Biochemist: The target is a putative bacterial 3-methyladenine DNA glycosylase: MIDLSAPAIEVAPLLLGATIWRGPVGIRLTEVEAYMGLDDPASHAFRGPTPRARVMFGPPSHIYVYLSYGMHRCVNLVCSPDGEASAVLLRGGQVIAGHDDARRRRGNVAENRLACGPGNMGSALGASLEESGNPVSIIGNGAISALGWRLEPAPEIAEFRQGPRVGISRNIDAPWRWWIPQDPTVSGPRT

The starting minibinder is: MSKEEIMLFEFFEYVLKLGERFTREEVKEALEHFMGLMGATEEEQKIFRELFEKYFDEFEKKQP

Modelled complex:
């Protein structure tokens, strides 16, 4: 059982091999990053609960969606207890269900590129800004809806590598990116 | 125009819409962030960086 009320740096490695579901689309997660709120200059929450980042300070087990460069909807899982901010960015995975929907959203790309990179992940899921703050049900923990956001825990602990986050300019040495080694859906550096 | 050129020009247009002037270094950092969000491969990243160097001076002339 995954405890999303733990800090994002503790949650993130447990998400590798888990499946994030939005409606019929399921994506097995292979690359994630943690952002640690007030202690993390790279986090949207570093400067407190601005309107954009307020969701991160709310209850865990909720989705935080943001728009970057006017074109990428990036999906995060809110972690830490209500009032504390941390989140896991979903950077990539393998689509395992809902391929017709994912391909319709992503166009003519290779299967391993459907959800490779956080912007592509959000597009494949069909994530929207209006869903920011919506709950995530954990499957096997009294799951509520087959049509909403759901998290299916990994069947076993995944092997992983850990290293710096991608594309940030502050706190660049923090080793808060985790990925499944040699998986073709991993978008960031593999060493 | 290549797909990478089209995407770079869309990125530049987004930056111009912010309405302020940025240094070359600031725009290059933003490009690195953008490439990470789109899951760019190492090959794609090399192409984007080369195109950035090729087109930055034209972009710079358009900044306020």

All structures and binding effects here are predictions from modelled interfaces, not measurements.

What does Leu37His, in the binder's second helix, do?

Structural biologist: Computed binding goes down. Leu37 rests against the target's Tyr69 and His72, and its backbone hydrogen-bonds to that of Gly119. The mutant has no reliable placement, so I can only infer that a polar ring suits this spot poorly. The starting sequence remains the working design.

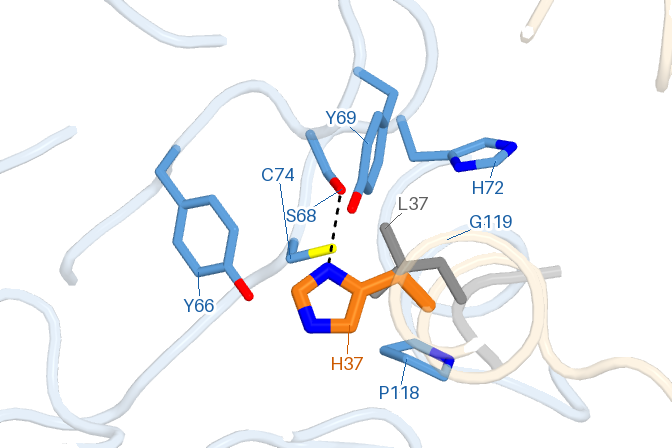
Leu37His near target Tyr69, His72 and Gly119, with the old side chain gray, the new one orange and target residues blue. Throughout, dashed lines are the polar contacts of just the one model drawn; some don't hold up in repeat predictions, and the text doesn't count them.

Biochemist: And Met38Gln, next door?

Structural biologist: It scores below the working design. Met38 makes a backbone hydrogen bond to target Asn120. Glutamine has the same backbone, yet the mutant's position on the target is uncertain, which suggests that methionine's nonpolar side chain matters too.

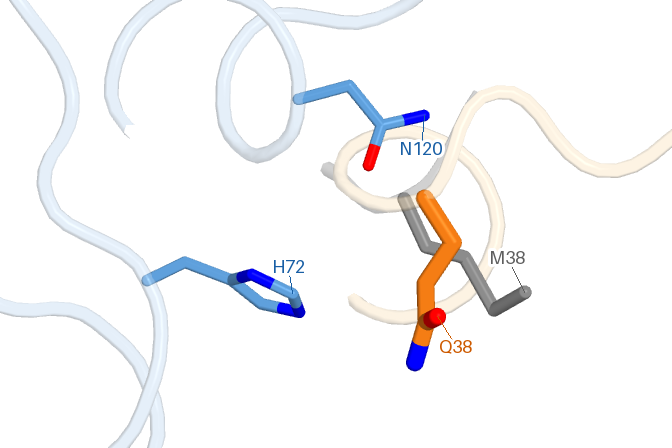
Met38Gln beside target His72 and Asn120.

Biochemist: How does Leu37Ile fare?

Structural biologist: The modelled interaction gets much stronger, and this becomes the working design. Isoleucine keeps the contact with target His72 and the backbone bond to Gly119, while trading Tyr69 for Cys74. It is hydrophobic like leucine but branches nearer the backbone, a shape that probably fits better here. The gain comes despite binder Glu44 losing its salt bridge to target Arg113.

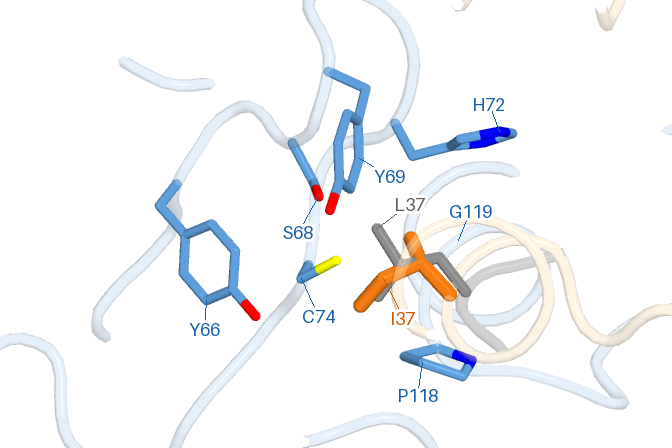
Leu37Ile among target Tyr69, His72, Cys74 and Gly119.

Biochemist: What about Ala40Leu, in the loop after that helix?

Structural biologist: That is predicted to be very harmful, so alanine stays. Ala40 only grazes target Ser187, and leucine merely brushes Ser187 and Arg113. Elsewhere, binder Met38 gains contact with target His72 and the Glu44 salt bridge returns, but binder Gly39 loses its backbone hydrogen bond to Arg113. The extra bulk may shift the loop unfavorably.

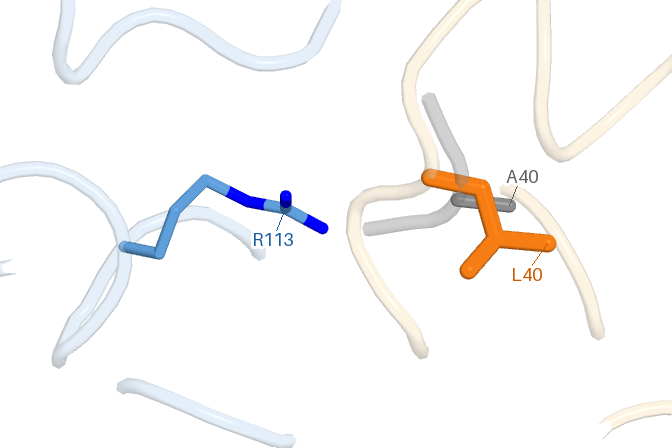
Ala40Leu next to target Arg113.

Biochemist: Suppose we combine Glu10Arg in the first helix with Ala30Met in the second.

Structural biologist: Computed binding goes up, and both join the working design. Glu10 hardly reaches target Met71, whereas arginine lies against it, plausibly using its long nonpolar stem. Binder position 30 keeps its backbone hydrogen bond to target Tyr69. Since the mutations arrive together, neither can take the credit alone.

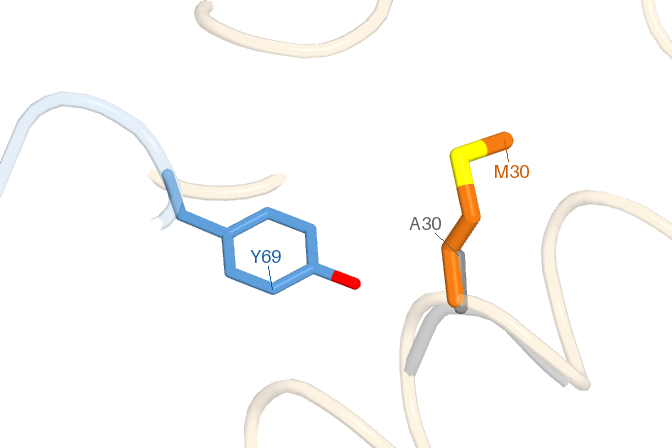
Ala30Met beside target Tyr69.

Biochemist: What happens with Ile37Lys?

Structural biologist: This mutant scores far below the working design. Ile37 now nestles against target Ser68, His72 and Cys74. Lysine gives up His72 and hydrogen-bonds to target Tyr35 and Tyr66, while binder Met38 picks up His72 but loses its backbone bond to Asn120. The new bonds probably cannot repay the cost of burying a charge.

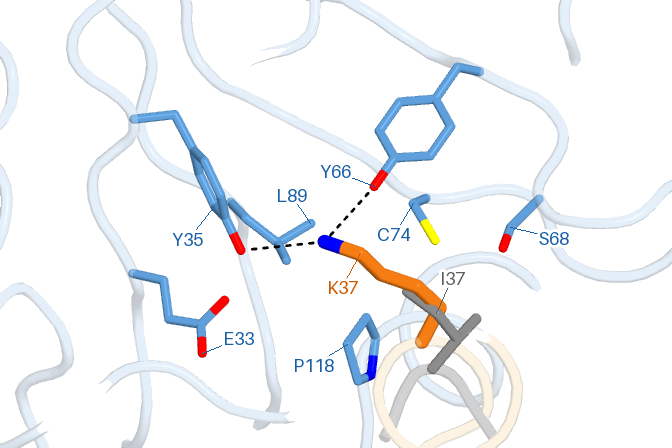
Ile37Lys among target Tyr35, Tyr66, Ser68 and Cys74.

Biochemist: And Glu32Asp, in the second helix?

Structural biologist: Computed binding is essentially unchanged. Either acidic side chain only skims target Gly167, so shortening it seems to remove little. The working design keeps Glu32.

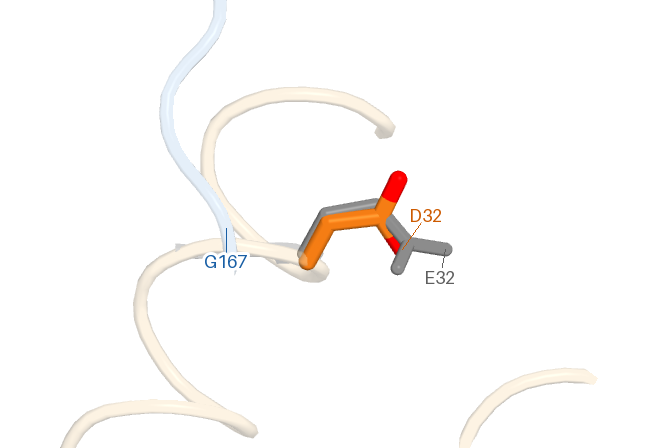
Glu32Asp near target Gly167.

Biochemist: How does Arg10Lys compare?

Structural biologist: It is predicted to be harmless but brings no gain, so arginine stays. Lysine leans on target Met71 as arginine does. Both are long and positively charged, and arginine's particular head group appears unnecessary.

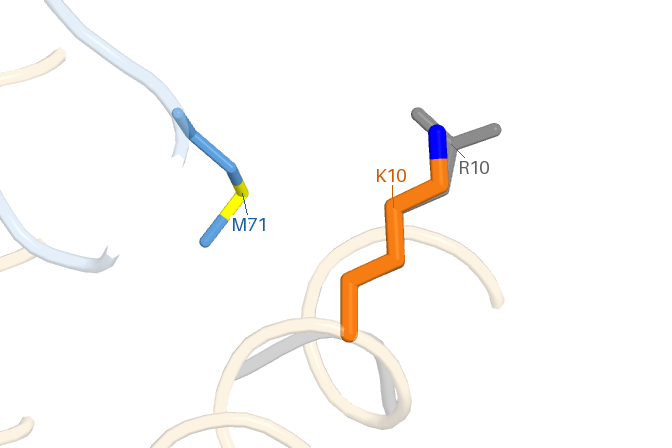
Arg10Lys beside target Met71.

Biochemist: What does Ile37Phe do?

Structural biologist: The modelled interaction gets much weaker. Isoleucine fits against target Ser68, His72 and Cys74, but with phenylalanine no dependable bound arrangement emerges. A large, rigid ring may be more than this pocket can hold. Ile37 remains.

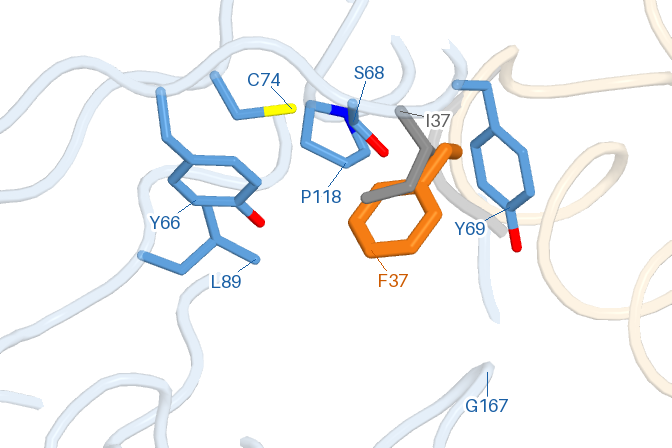
Ile37Phe among target Tyr66, Ser68, Cys74 and Pro118.

Biochemist: What about Phe11Ile together with Tyr14Ser, both in the first helix?

Structural biologist: The pair is expected to hurt badly. Both original rings press against target Tyr69, and binder Tyr14 also meets Gly70. The mutant cannot be placed with confidence. Smaller side chains probably strip away the aromatic cover around Tyr69, though I cannot divide the blame between them. Both rings stay.

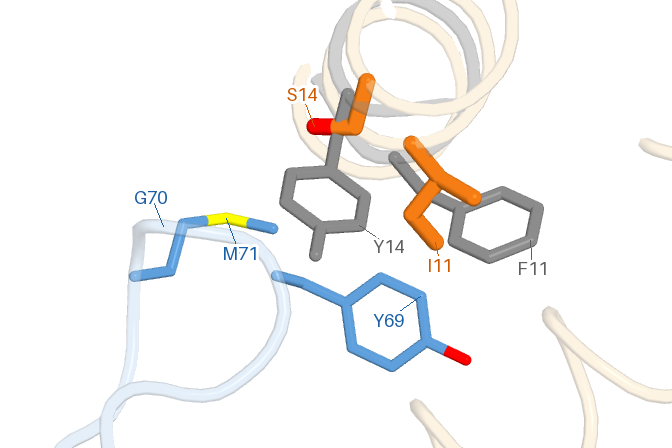
Phe11Ile and Tyr14Ser near target Tyr69, Gly70 and Met71.

Biochemist: And His33Ile, in the second helix?

Structural biologist: Computed binding drops sharply. His33 lies against target Tyr69 and Gly167, hydrogen-bonds to Tyr69, and shares a backbone hydrogen bond with Gly167. The mutant's binding mode is unresolved. Isoleucine has neither a flat ring nor polar side-chain atoms, so it probably cannot bridge those two target loops as histidine does.

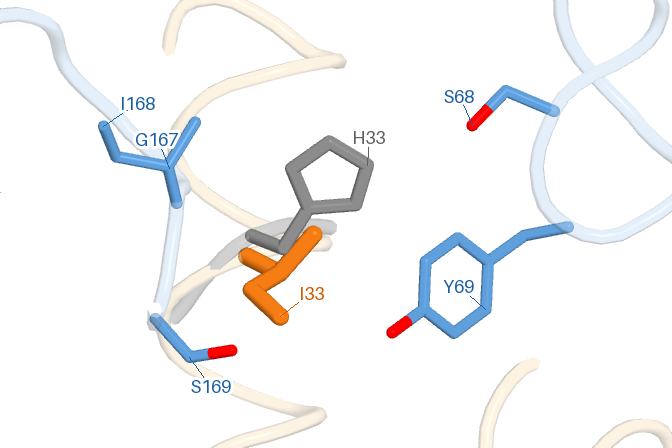
His33Ile near target Tyr69 and Gly167.

Biochemist: What is the effect of Glu29Asp, one helical turn earlier?

Structural biologist: It scores about level with the working design, which keeps glutamate. Both side chains sit against target Ser169, so the shorter one apparently reaches far enough.

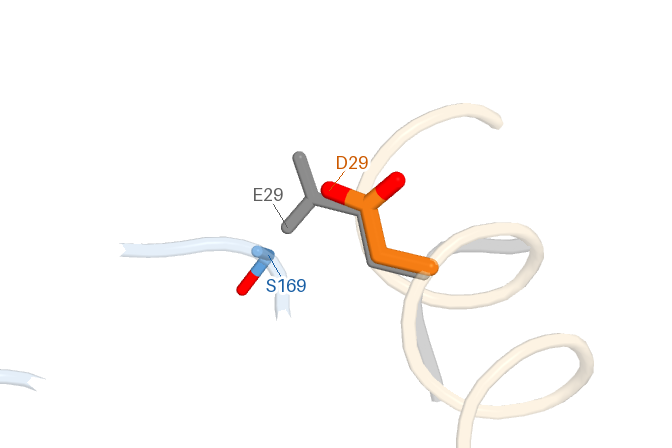
Glu29Asp beside target Ser169.

Biochemist: Suppose Tyr14Phe is paired with His33Ile.

Structural biologist: That combination is predicted to be very harmful and is set aside. With no trustworthy model of the complex, I cannot tell whether phenylalanine keeps Tyr14's contacts with target Tyr69 and Gly70. His33Ile alone causes a large predicted loss and could explain this one, so we learn little about the tyrosine's hydroxyl.

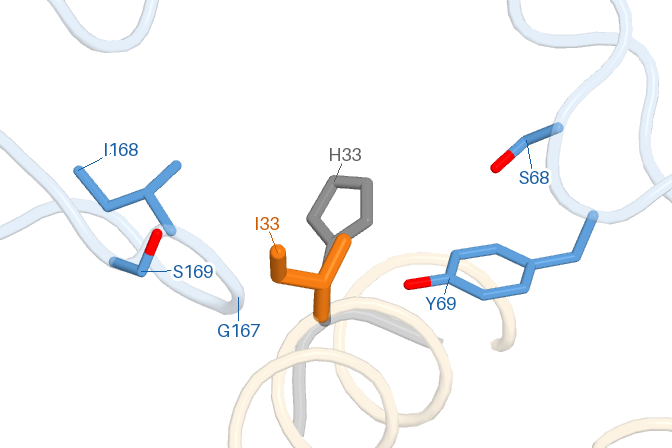
His33Ile in the double mutant, near target Tyr69 and Gly167.

Biochemist: How about Thr41Ile, in the binder's loop?

Structural biologist: The modelled interaction holds steady. Threonine grazes target Arg113, and isoleucine adds only a glancing touch on Ser187. The position seems too peripheral for added hydrophobicity to matter, and Thr41 stays.

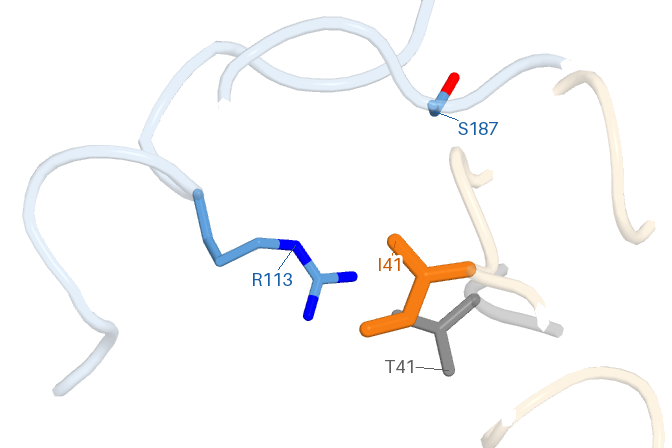
Thr41Ile near target Arg113 and Ser187.

Biochemist: What does reversing a charge with Glu29Lys do?

Structural biologist: It is expected neither to help nor to hurt. Lysine meets target Ser169 as glutamate and aspartate do, suggesting that this contact with an uncharged residue is indifferent to charge. Glu29 is retained.

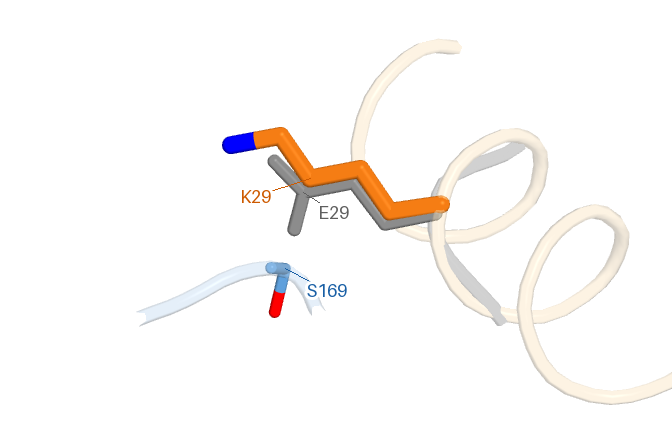
Glu29Lys beside target Ser169.

Biochemist: And Arg10Tyr with Ile37Met?

Structural biologist: Together they score below the working design, so neither is kept. Tyr10 maintains the contact with target Met71 and adds a hydrogen bond to Gly70's backbone, and binder Met7 also reaches Met71. Met37 retains target Cys74 and the Gly119 bond but exchanges Ser68 and His72 for Tyr66 and Pro118. The contacts don't readily explain the loss. Flexible methionine may fit less snugly, but neither mutation is isolated.

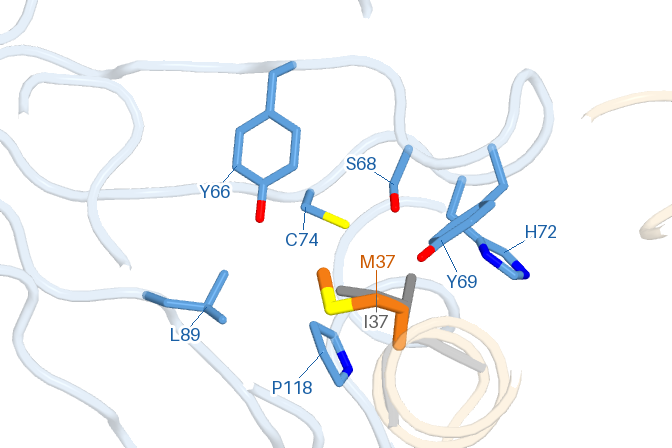
Ile37Met among target Tyr66, Ser68, His72, Cys74 and Pro118.

Biochemist: What about Gly36Tyr with Gly39Asp, around the end of the second helix?

Structural biologist: Computed binding falls steeply. The backbones of Gly36 and Gly39 hydrogen-bond to target Arg91 and Arg113, respectively, and the mutant finds no convincing position. Glycine probably allows a close approach that larger side chains obstruct, although either mutation could be responsible. Both glycines stay.

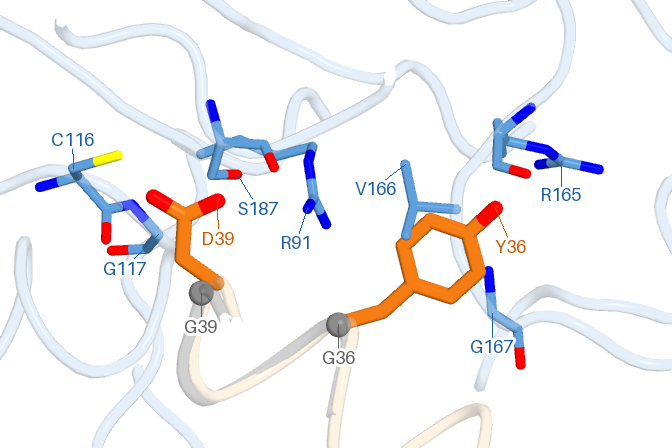
Gly36Tyr and Gly39Asp laid onto the working design's pose, near target Arg91, Cys116, Gly117 and Val166.

Biochemist: How does Phe34Leu, in the second helix, fare alongside Ala40Gln?

Structural biologist: The modelled interaction gets weaker, and the pair is dropped. Leucine touches target Tyr69 and Met71 as phenylalanine does. Gln40 adds a faint contact with target Arg113 to alanine's with Ser187, and binder Met38 gains target His72. No lost contact accounts for the decline. Leucine's smaller surface or added bulk in the loop could each contribute.

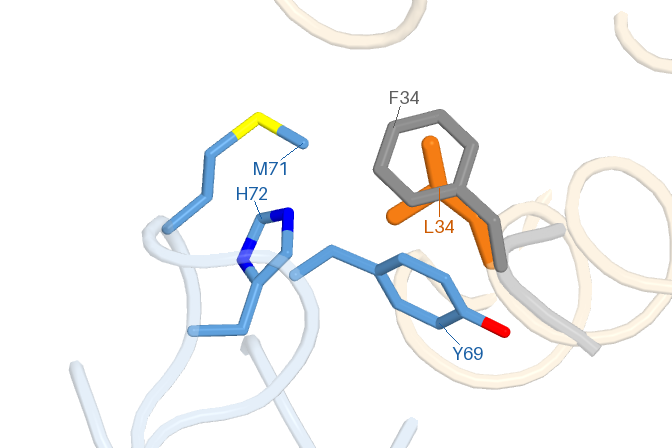
Phe34Leu near target Tyr69, Met71 and His72.

Biochemist: Which design comes out best overall?

Structural biologist: The one carrying Glu10Arg, Ala30Met and Leu37Ile. It scores far above the start, and its interface, which includes the salt bridge from binder Glu44 to target Arg113, is predicted with confidence. Its sequence is: MSKEEIMLFRFFEYVLKLGERFTREEVKEMLEHFMGIMGATEEEQKIFRELFEKYFDEFEKKQP

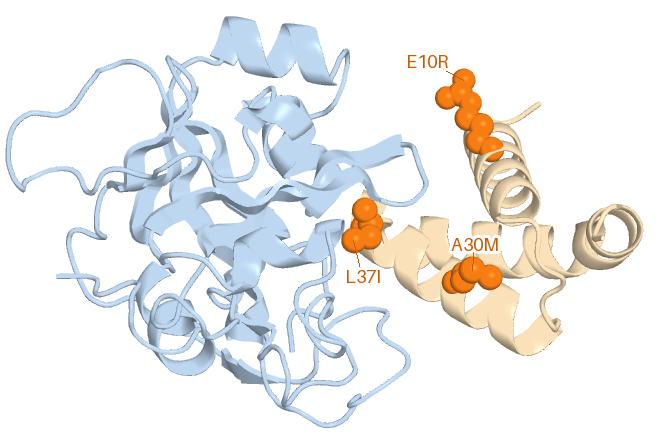
The final complex, with the target pale blue, the binder pale orange and side chains that differ from the start as orange spheres.

Biochemist: So what does this target want from a binder?

Structural biologist: The predictions favor a compact, branched hydrophobic residue at binder position 37, set against target Ser68, His72 and Cys74. Isoleucine does much better than leucine, while rings and a positive charge are best avoided. They also favor surrounding target Tyr69 with the binder's Phe11, Tyr14, His33 and Phe34. The case is clearest for the hydrogen-bonding ring of His33, since the others change only in double mutants.

Binder positions 36 to 39 supply backbone hydrogen bonds to target Arg91, Gly119, Asn120 and Arg113. Here the models prefer methionine to glutamine at 38, and small residues around it: the glycine pair at 36 and 39, and alanine at 40. Arginine or lysine at 10, against target Met71, is favored in combination with Met30, while binder positions 29, 32 and 41 tolerate the substitutions tried. Extra contacts alone are a poor guide, since several mutants gain them and still lose predicted binding.